# A nanobody against the open face of a DUF3060 domain

How do you grip a surface where oily side chains, polar amides and exposed backbone lie side by side? Covering the oily parts releases water, but any polar group buried along the way needs a new partner. That is the problem posed by our target, a DUF3060 domain-containing protein from Mycolicibacterium.

The target sequence: MVAGLLTVPLAVGAPHAAAVNDDTHIVGTGVTQTLDCHGGTLFVNGSGNNITAFGTCWAVTVQGSSNTVIADTIINDVTAYGFNQTVIFHNGDPALIDVGHQLGLGNRLNKIP

Our starting nanobody: QVQLVESGGRLVQTGGSLRLSCAASGDTDRIVLSGWFRQAPGKEREFVAAIVVDTGFSYYADSVAGRFTISRDNAKNTVALQMNSLKPEDTAIYYCAAVARYSRGDLSGYWGQGTQVTVSS

The two are predicted to dock like this:
Amino acid sequence: MVAGLLTVPLAVGAPHAAAVNDDTHIVGTGVTQTLDCHGGTLFVNGSGNNITAFGTCWAVTVQGSSNTVIADTIINDVTAYGFNQTVIFHNGDPALIDVGHQLGLGNRLNKIP
Amino acid sequence: QVQLVESGGRLVQTGGSLRLSCAASGDTDRIVLSGWFRQAPGKEREFVAAIVVDTGFSYYADSVAGRFTISRDNAKNTVALQMNSLKPEDTAIYYCAAVARYSRGDLSGYWGQGTQVTVSS
């Protein structure tokens, strides 16, 4: 399957980065990036991406394989489609929705204070 | 409840192609993930491919990437697996699988009966 290798048009460290519908989309393979969710949803699609999200995310959705997200605060939900993905966060009480788990596909969705 | 019925498994030669289909019935509006797994004799069931219903994003096991393509019919109750460049090691019973979501955090997995694919040397 061709995961579209896309240039990430939005980067943490710019004064602001435009997000699609106030959301941030990471699409790629092996992307390493630090960003601020600005209260929106972080989508990570692809494989082997490593994202650090400071500030507050409304939600985090990971699709694919071997993606890692370390977030500060997640409010509404963490949703994982696929396998071998990790989402760790320090604050918030989001719903943890591991879709792949129902078919024996492993993801790790944890709050670690 | 979701019922899944596979079809299309048969004997093919190495290098051949085959398309499997999976028809879903029951709570089909609740399906959020569809996929294919396979099991060869004496081996554990292994992941082959899956497609996320809402986004259309698909992902594959390394062993089939580039040769197999999963798709979902726009009529919405069928999922297909196009298998190209088949090898003897693809011989297995192929199972359709789905995850349905009934409420926030309430998910259930469902499996079909399987369809036999045999790839001859």

Every structure and binding effect here is computed, and none is measured. Numbering runs sequentially along each chain rather than by an antibody scheme. I mark target residues as such; the others belong to the nanobody.

Initially, CDR2 lies against the target's strands and loops, while CDR3 and the framework meet a short helix. We compare each design with the reference, the best so far, beginning with the starting nanobody.

## CDR2 and CDR3

We begin with Y to D at position 59 in CDR2 and L to F at 107 in CDR3. This design underperforms badly in silico. Y59 packs against target G82 and F83 and hydrogen-bonds to the G82 backbone, while L107 touches target Q102. The variant has no reliable pose, but a short, charged aspartate seems a poor substitute for that ring.

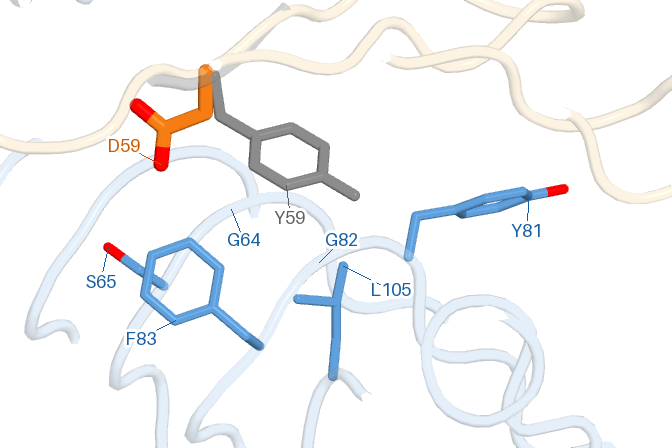
Y to D at 59, overlaid on the reference pose near target G82 and F83, with the old side chain gray, the new orange and the target blue. In every panel, a dashed line is a polar contact in that particular model; the text counts only contacts that most of the models share.

Take A to F at position 98 and L to T at 107, both in CDR3. The pair is predicted to diminish binding. T107 trades packing on target Q102 for hydrogen bonds to it, and F98, like alanine, only grazes target L103. Those bonds may not repay the lost hydrophobic cover, or the ring may fit poorly.

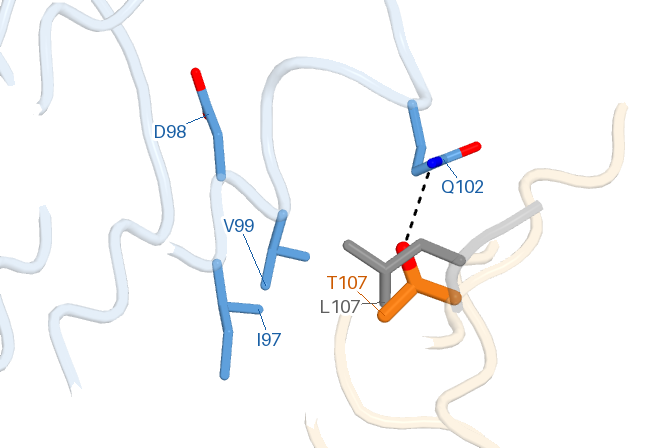
L to T at 107, beside target I97, V99 and Q102.

Next come T to N at position 55 and G to T at 105. This design outperforms the start in silico and becomes the reference. In CDR2, N55 preserves threonine's hydrogen bond to target Q63. In CDR3, T105 brushes target A95 and I97, where glycine had no steady contact. Better amide pairing or a stiffer loop could each explain the gain.

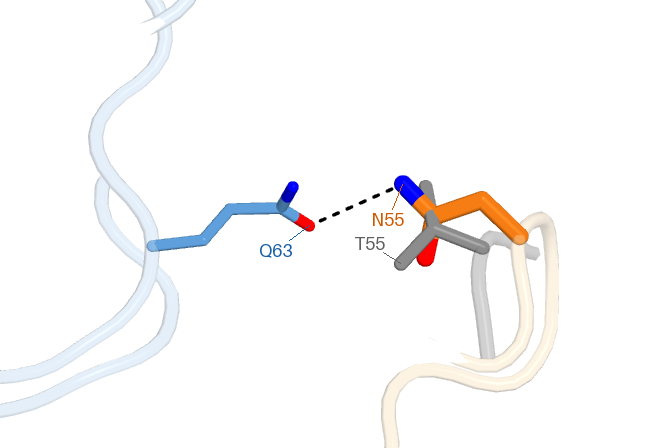
T to N at 55, with target Q63.

With N to D at position 55 and Y to R at 59, predicted binding diminishes sharply. No dependable pose emerges. Aspartate lacks asparagine's side-chain hydrogen-bond donor, and arginine puts a flexible charge where a ring covered target Y81, G82 and F83. Either could be costly.

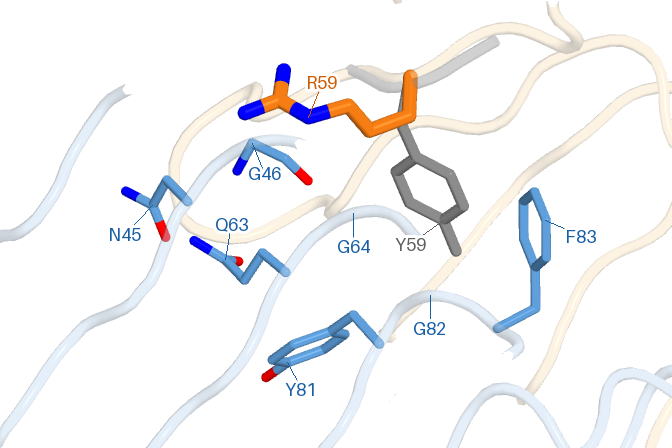
Y to R at 59, overlaid on the reference pose near target Y81, G82 and F83.

## CDR1 and the target helix

Now try L to T at position 33 in CDR1, with G to N at 109 in CDR3. The design falls far short of the reference in silico. L33 rests on target V99, and G109 skims target Q102 and L103. The new pose is uncertain; threonine may be too short, or asparagine may crowd the helix.

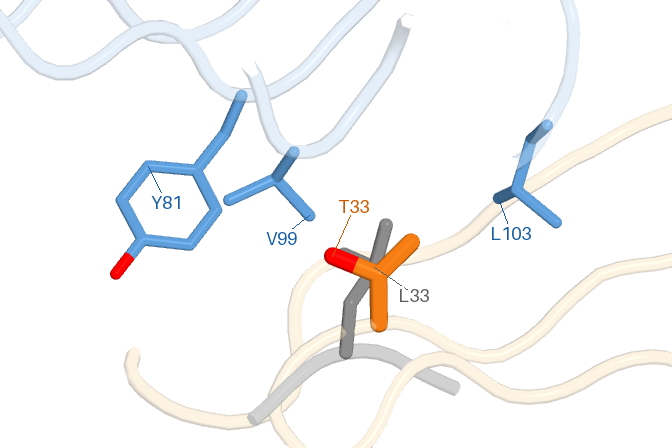
L to T at 33, near target Y81, V99 and L103.

L to E at position 33, with S to T at 108, is predicted to boost binding, and we carry both forward. E33 keeps the contact with target V99 and adds target Y81, while position 108 still only grazes target Q102. Glutamate's methylenes may supply packing while its charge stays wet. The pair gains even though F57 loses target G64 and Y59 loses target Y81.

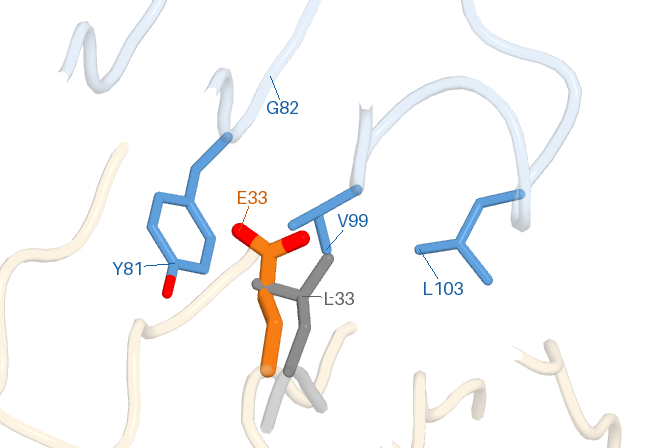
L to E at 33, with target Y81 and V99.

## Around target Y81, G82 and F83

Here we combine Y to S at position 59 with L to F at 107. Computed binding diminishes greatly, and the pose shifts. S59 hydrogen-bonds to target S65 and S66 instead of covering target G64, G82 and F83. F107 keeps target V99 but exchanges target I97 and Q102 for Y81. Elsewhere, R104 loses its bond to target N76. The new contacts apparently cannot replace the old fit.

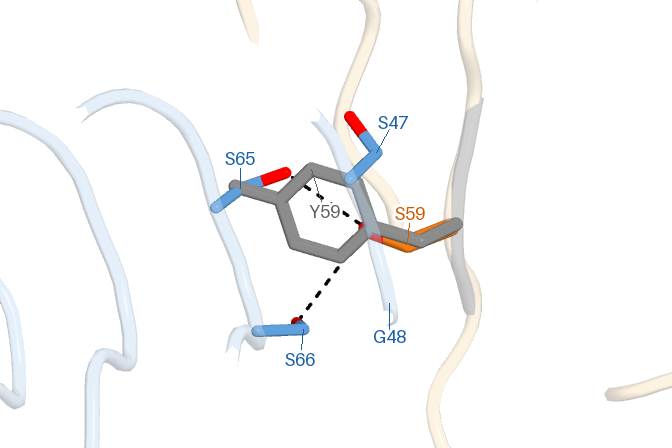
Y to S at 59 near target S65 and S66, with the old binder overlaid on the new pose.

What about V to N at position 32 and V to I at 52? Together they underperform by a wide margin in silico. In CDR2, I52 keeps target Y81 and adds target Q63. In CDR1, however, N32 hardly reaches the Y81 ring that valine packed against, and E33 loses target V99. A polar residue may disrupt this hydrophobic patch.

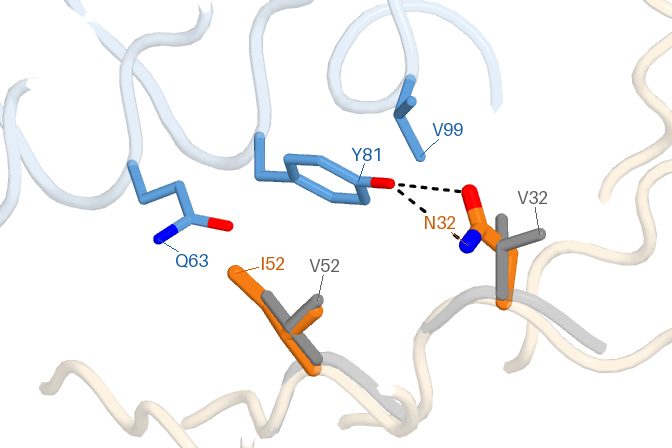
V to N at 32 and V to I at 52, around target Q63, Y81 and V99.

Y to N at position 59 and T to L at 108 are predicted to diminish binding severely. There is no trustworthy pose to inspect. T108 made only a glancing contact with target Q102, so I suspect the missing tyrosine, whose broad face an amide cannot reproduce.

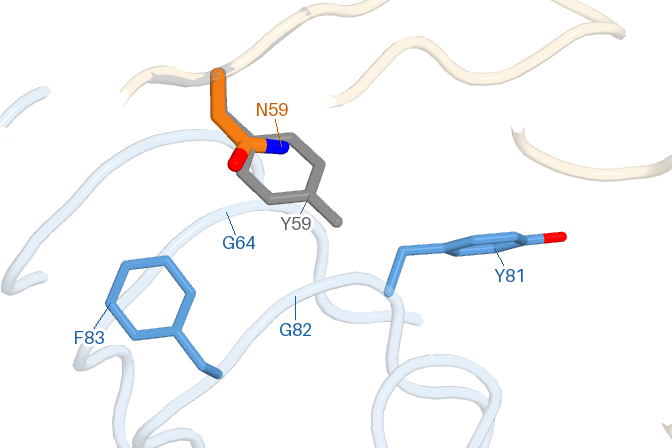
Y to N at 59, overlaid on the reference pose near target G64, G82 and F83.

Consider V to I at position 32, with S to A at 58. This design outperforms the reference in silico and replaces it. Valine packed on target Y81; isoleucine, one carbon larger, spans target Y81 and V99. V52 also picks up target Q63. Position 58 in CDR2 has no steady contact either way, so the added packing is the likelier explanation, though alanine could help indirectly.

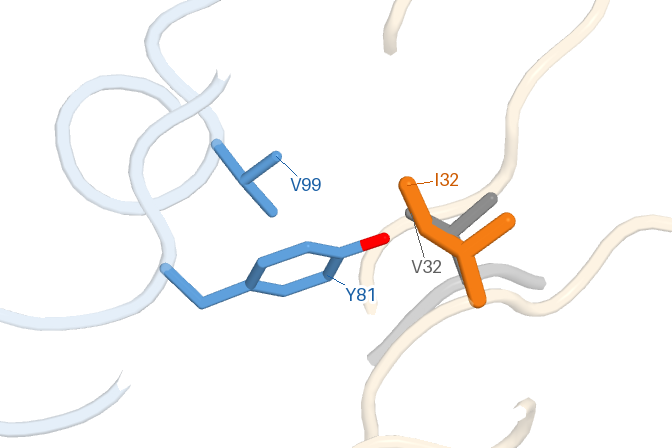
V to I at 32, with target Y81 and V99.

Y to G at position 59, paired with R to H at 101 in CDR3, underperforms heavily in silico. Glycine gives up all of tyrosine's contacts, and H101 loses arginine's light touch on target I97. E33 now bonds to the target G82 backbone, but that presumably cannot make up for a whole ring.

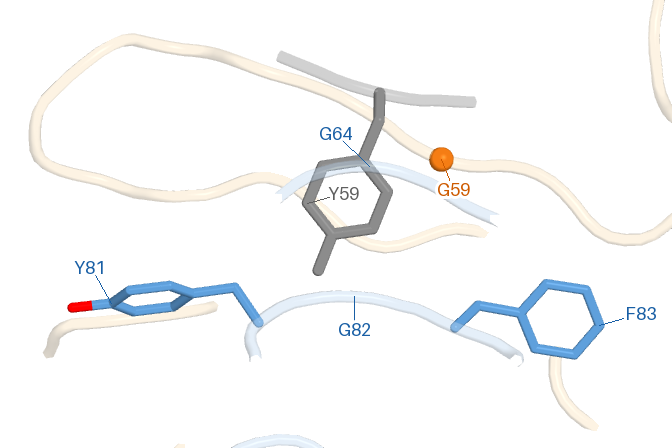
Y to G at 59, near target G64, G82 and F83.

## The target strands and the helix edge

Within CDR2, V to Y at position 52 and F to Q at 57 bring a steep drop in predicted binding. V52 sat against target Q63 and Y81, and F57 covered target N45, G46 and Q63. The variant cannot be placed with confidence. Tyrosine may overfill one space while glutamine covers the other poorly.

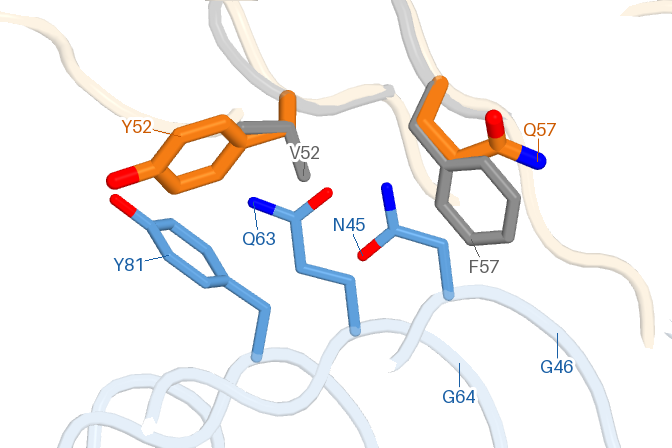
V to Y at 52 and F to Q at 57, overlaid on the reference pose near target N45, G46, Q63 and Y81.

Our next design has I to K at position 32 and Y to S at 59. It underperforms drastically in silico. K32 loses target V99 and scarcely meets target Y81. S59 touches target G64 and bonds to its backbone, but leaves target G82 and F83. L107 also loses target I97 and V99, so the damage seems to spread across the interface.

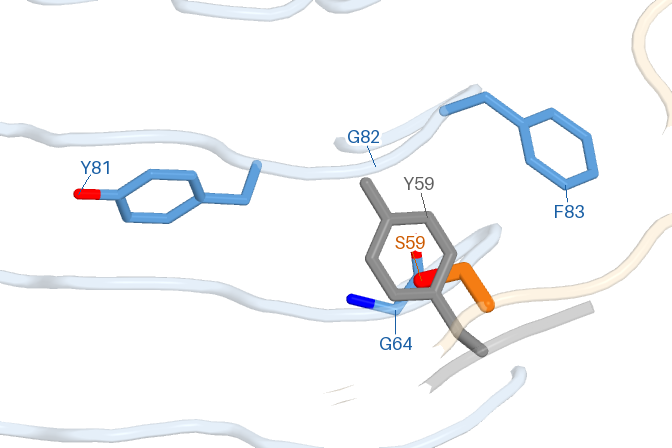
Y to S at 59, with target G64, G82 and F83.

Y to T at position 59 and A to I at 97 in CDR3 are expected to diminish binding substantially. T59 packs against target G64, S65 and F83 but misses target G82. I97 meets target L103 just as alanine did, while nanobody V99 loses target Q102 and L107 loses target I97. Threonine's short reach, crowding by isoleucine, or both may be responsible.

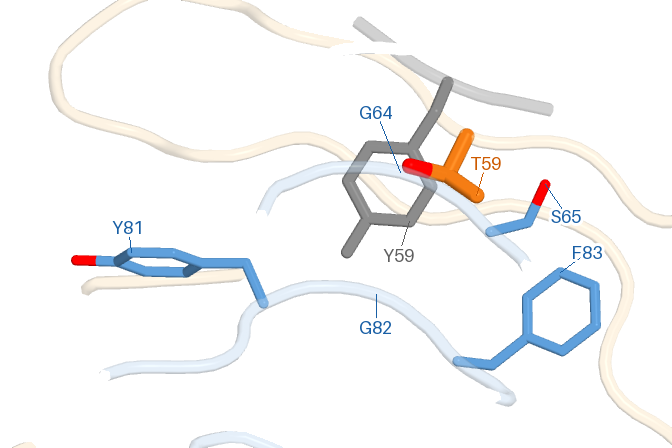
Y to T at 59, among target G64, S65, G82 and F83.

Then come F to I at position 57 and T to I at 105. In silico, the design greatly underperforms. The pose moves, and nanobody I57 only brushes target N45 and Q63, losing target G46. Position 105 still just skims target A95 and I97. This suggests that the strand surface suits a flat ring better than a branched chain.

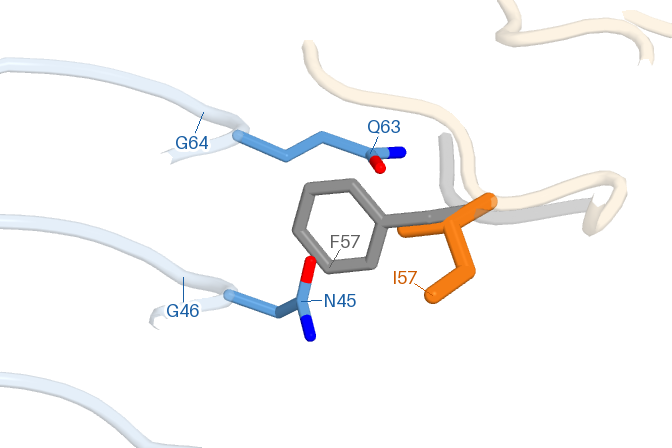
F to I at 57, over target N45, G46 and Q63.

A to Y at position 98, with T to V at 108, is predicted to diminish binding. Both positions keep their faint contacts, with target L103 and Q102 respectively, which explains little. A97 loses target L103 and V52 loses target Q63, while F57 gains target G64, perhaps reflecting a rearrangement around the larger ring.

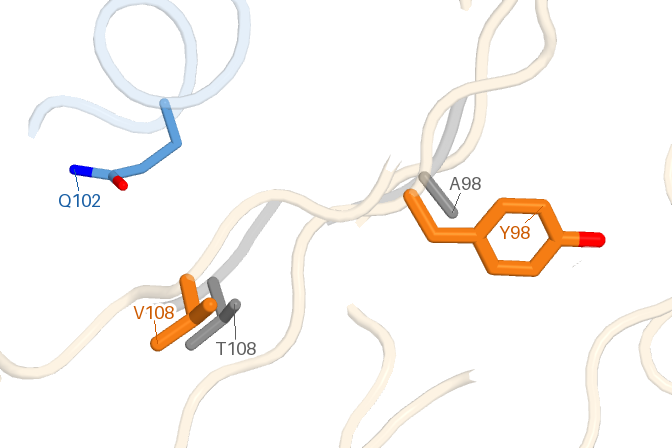
A to Y at 98 and T to V at 108, with target Q102.

## What this surface asks for

The best design carries I32, E33, N55, A58, T105 and T108. It far outperforms the start in silico, with a confidently modelled interface.

Its sequence: QVQLVESGGRLVQTGGSLRLSCAASGDTDRIIESGWFRQAPGKEREFVAAIVVDNGFAYYADSVAGRFTISRDNAKNTVALQMNSLKPEDTAIYYCAAVARYSRTDLTGYWGQGTQVTVSS

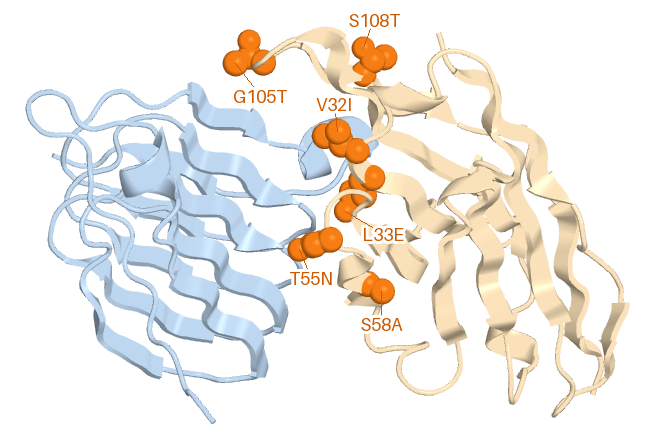
The final complex, with the target pale blue, the nanobody pale orange and side chains that differ from the start as orange spheres.

The predictions favor aromatic rings in CDR2: F57 over target N45, G46 and Q63, and Y59 over target G64, G82 and F83, with a hydrogen bond to the G82 backbone. Every design replacing either ring fares far worse, although each carries a second change.

Around target Y81 and V99, they favor hydrophobic I32 and the reach of E33, with compact V52 against Y81 and neutral N55 bonding to target Q63. The target helix is covered by nonpolar A97, V99 and L107, along with framework F37 and W111. F47 meets target F83 and L105, and R104 bonds to target N76. Those framework residues, V99 and R104 were never varied.

The computed results argue against polar or charged residues at 32, rings at 98, and giving up broad packing for an extra hydrogen bond.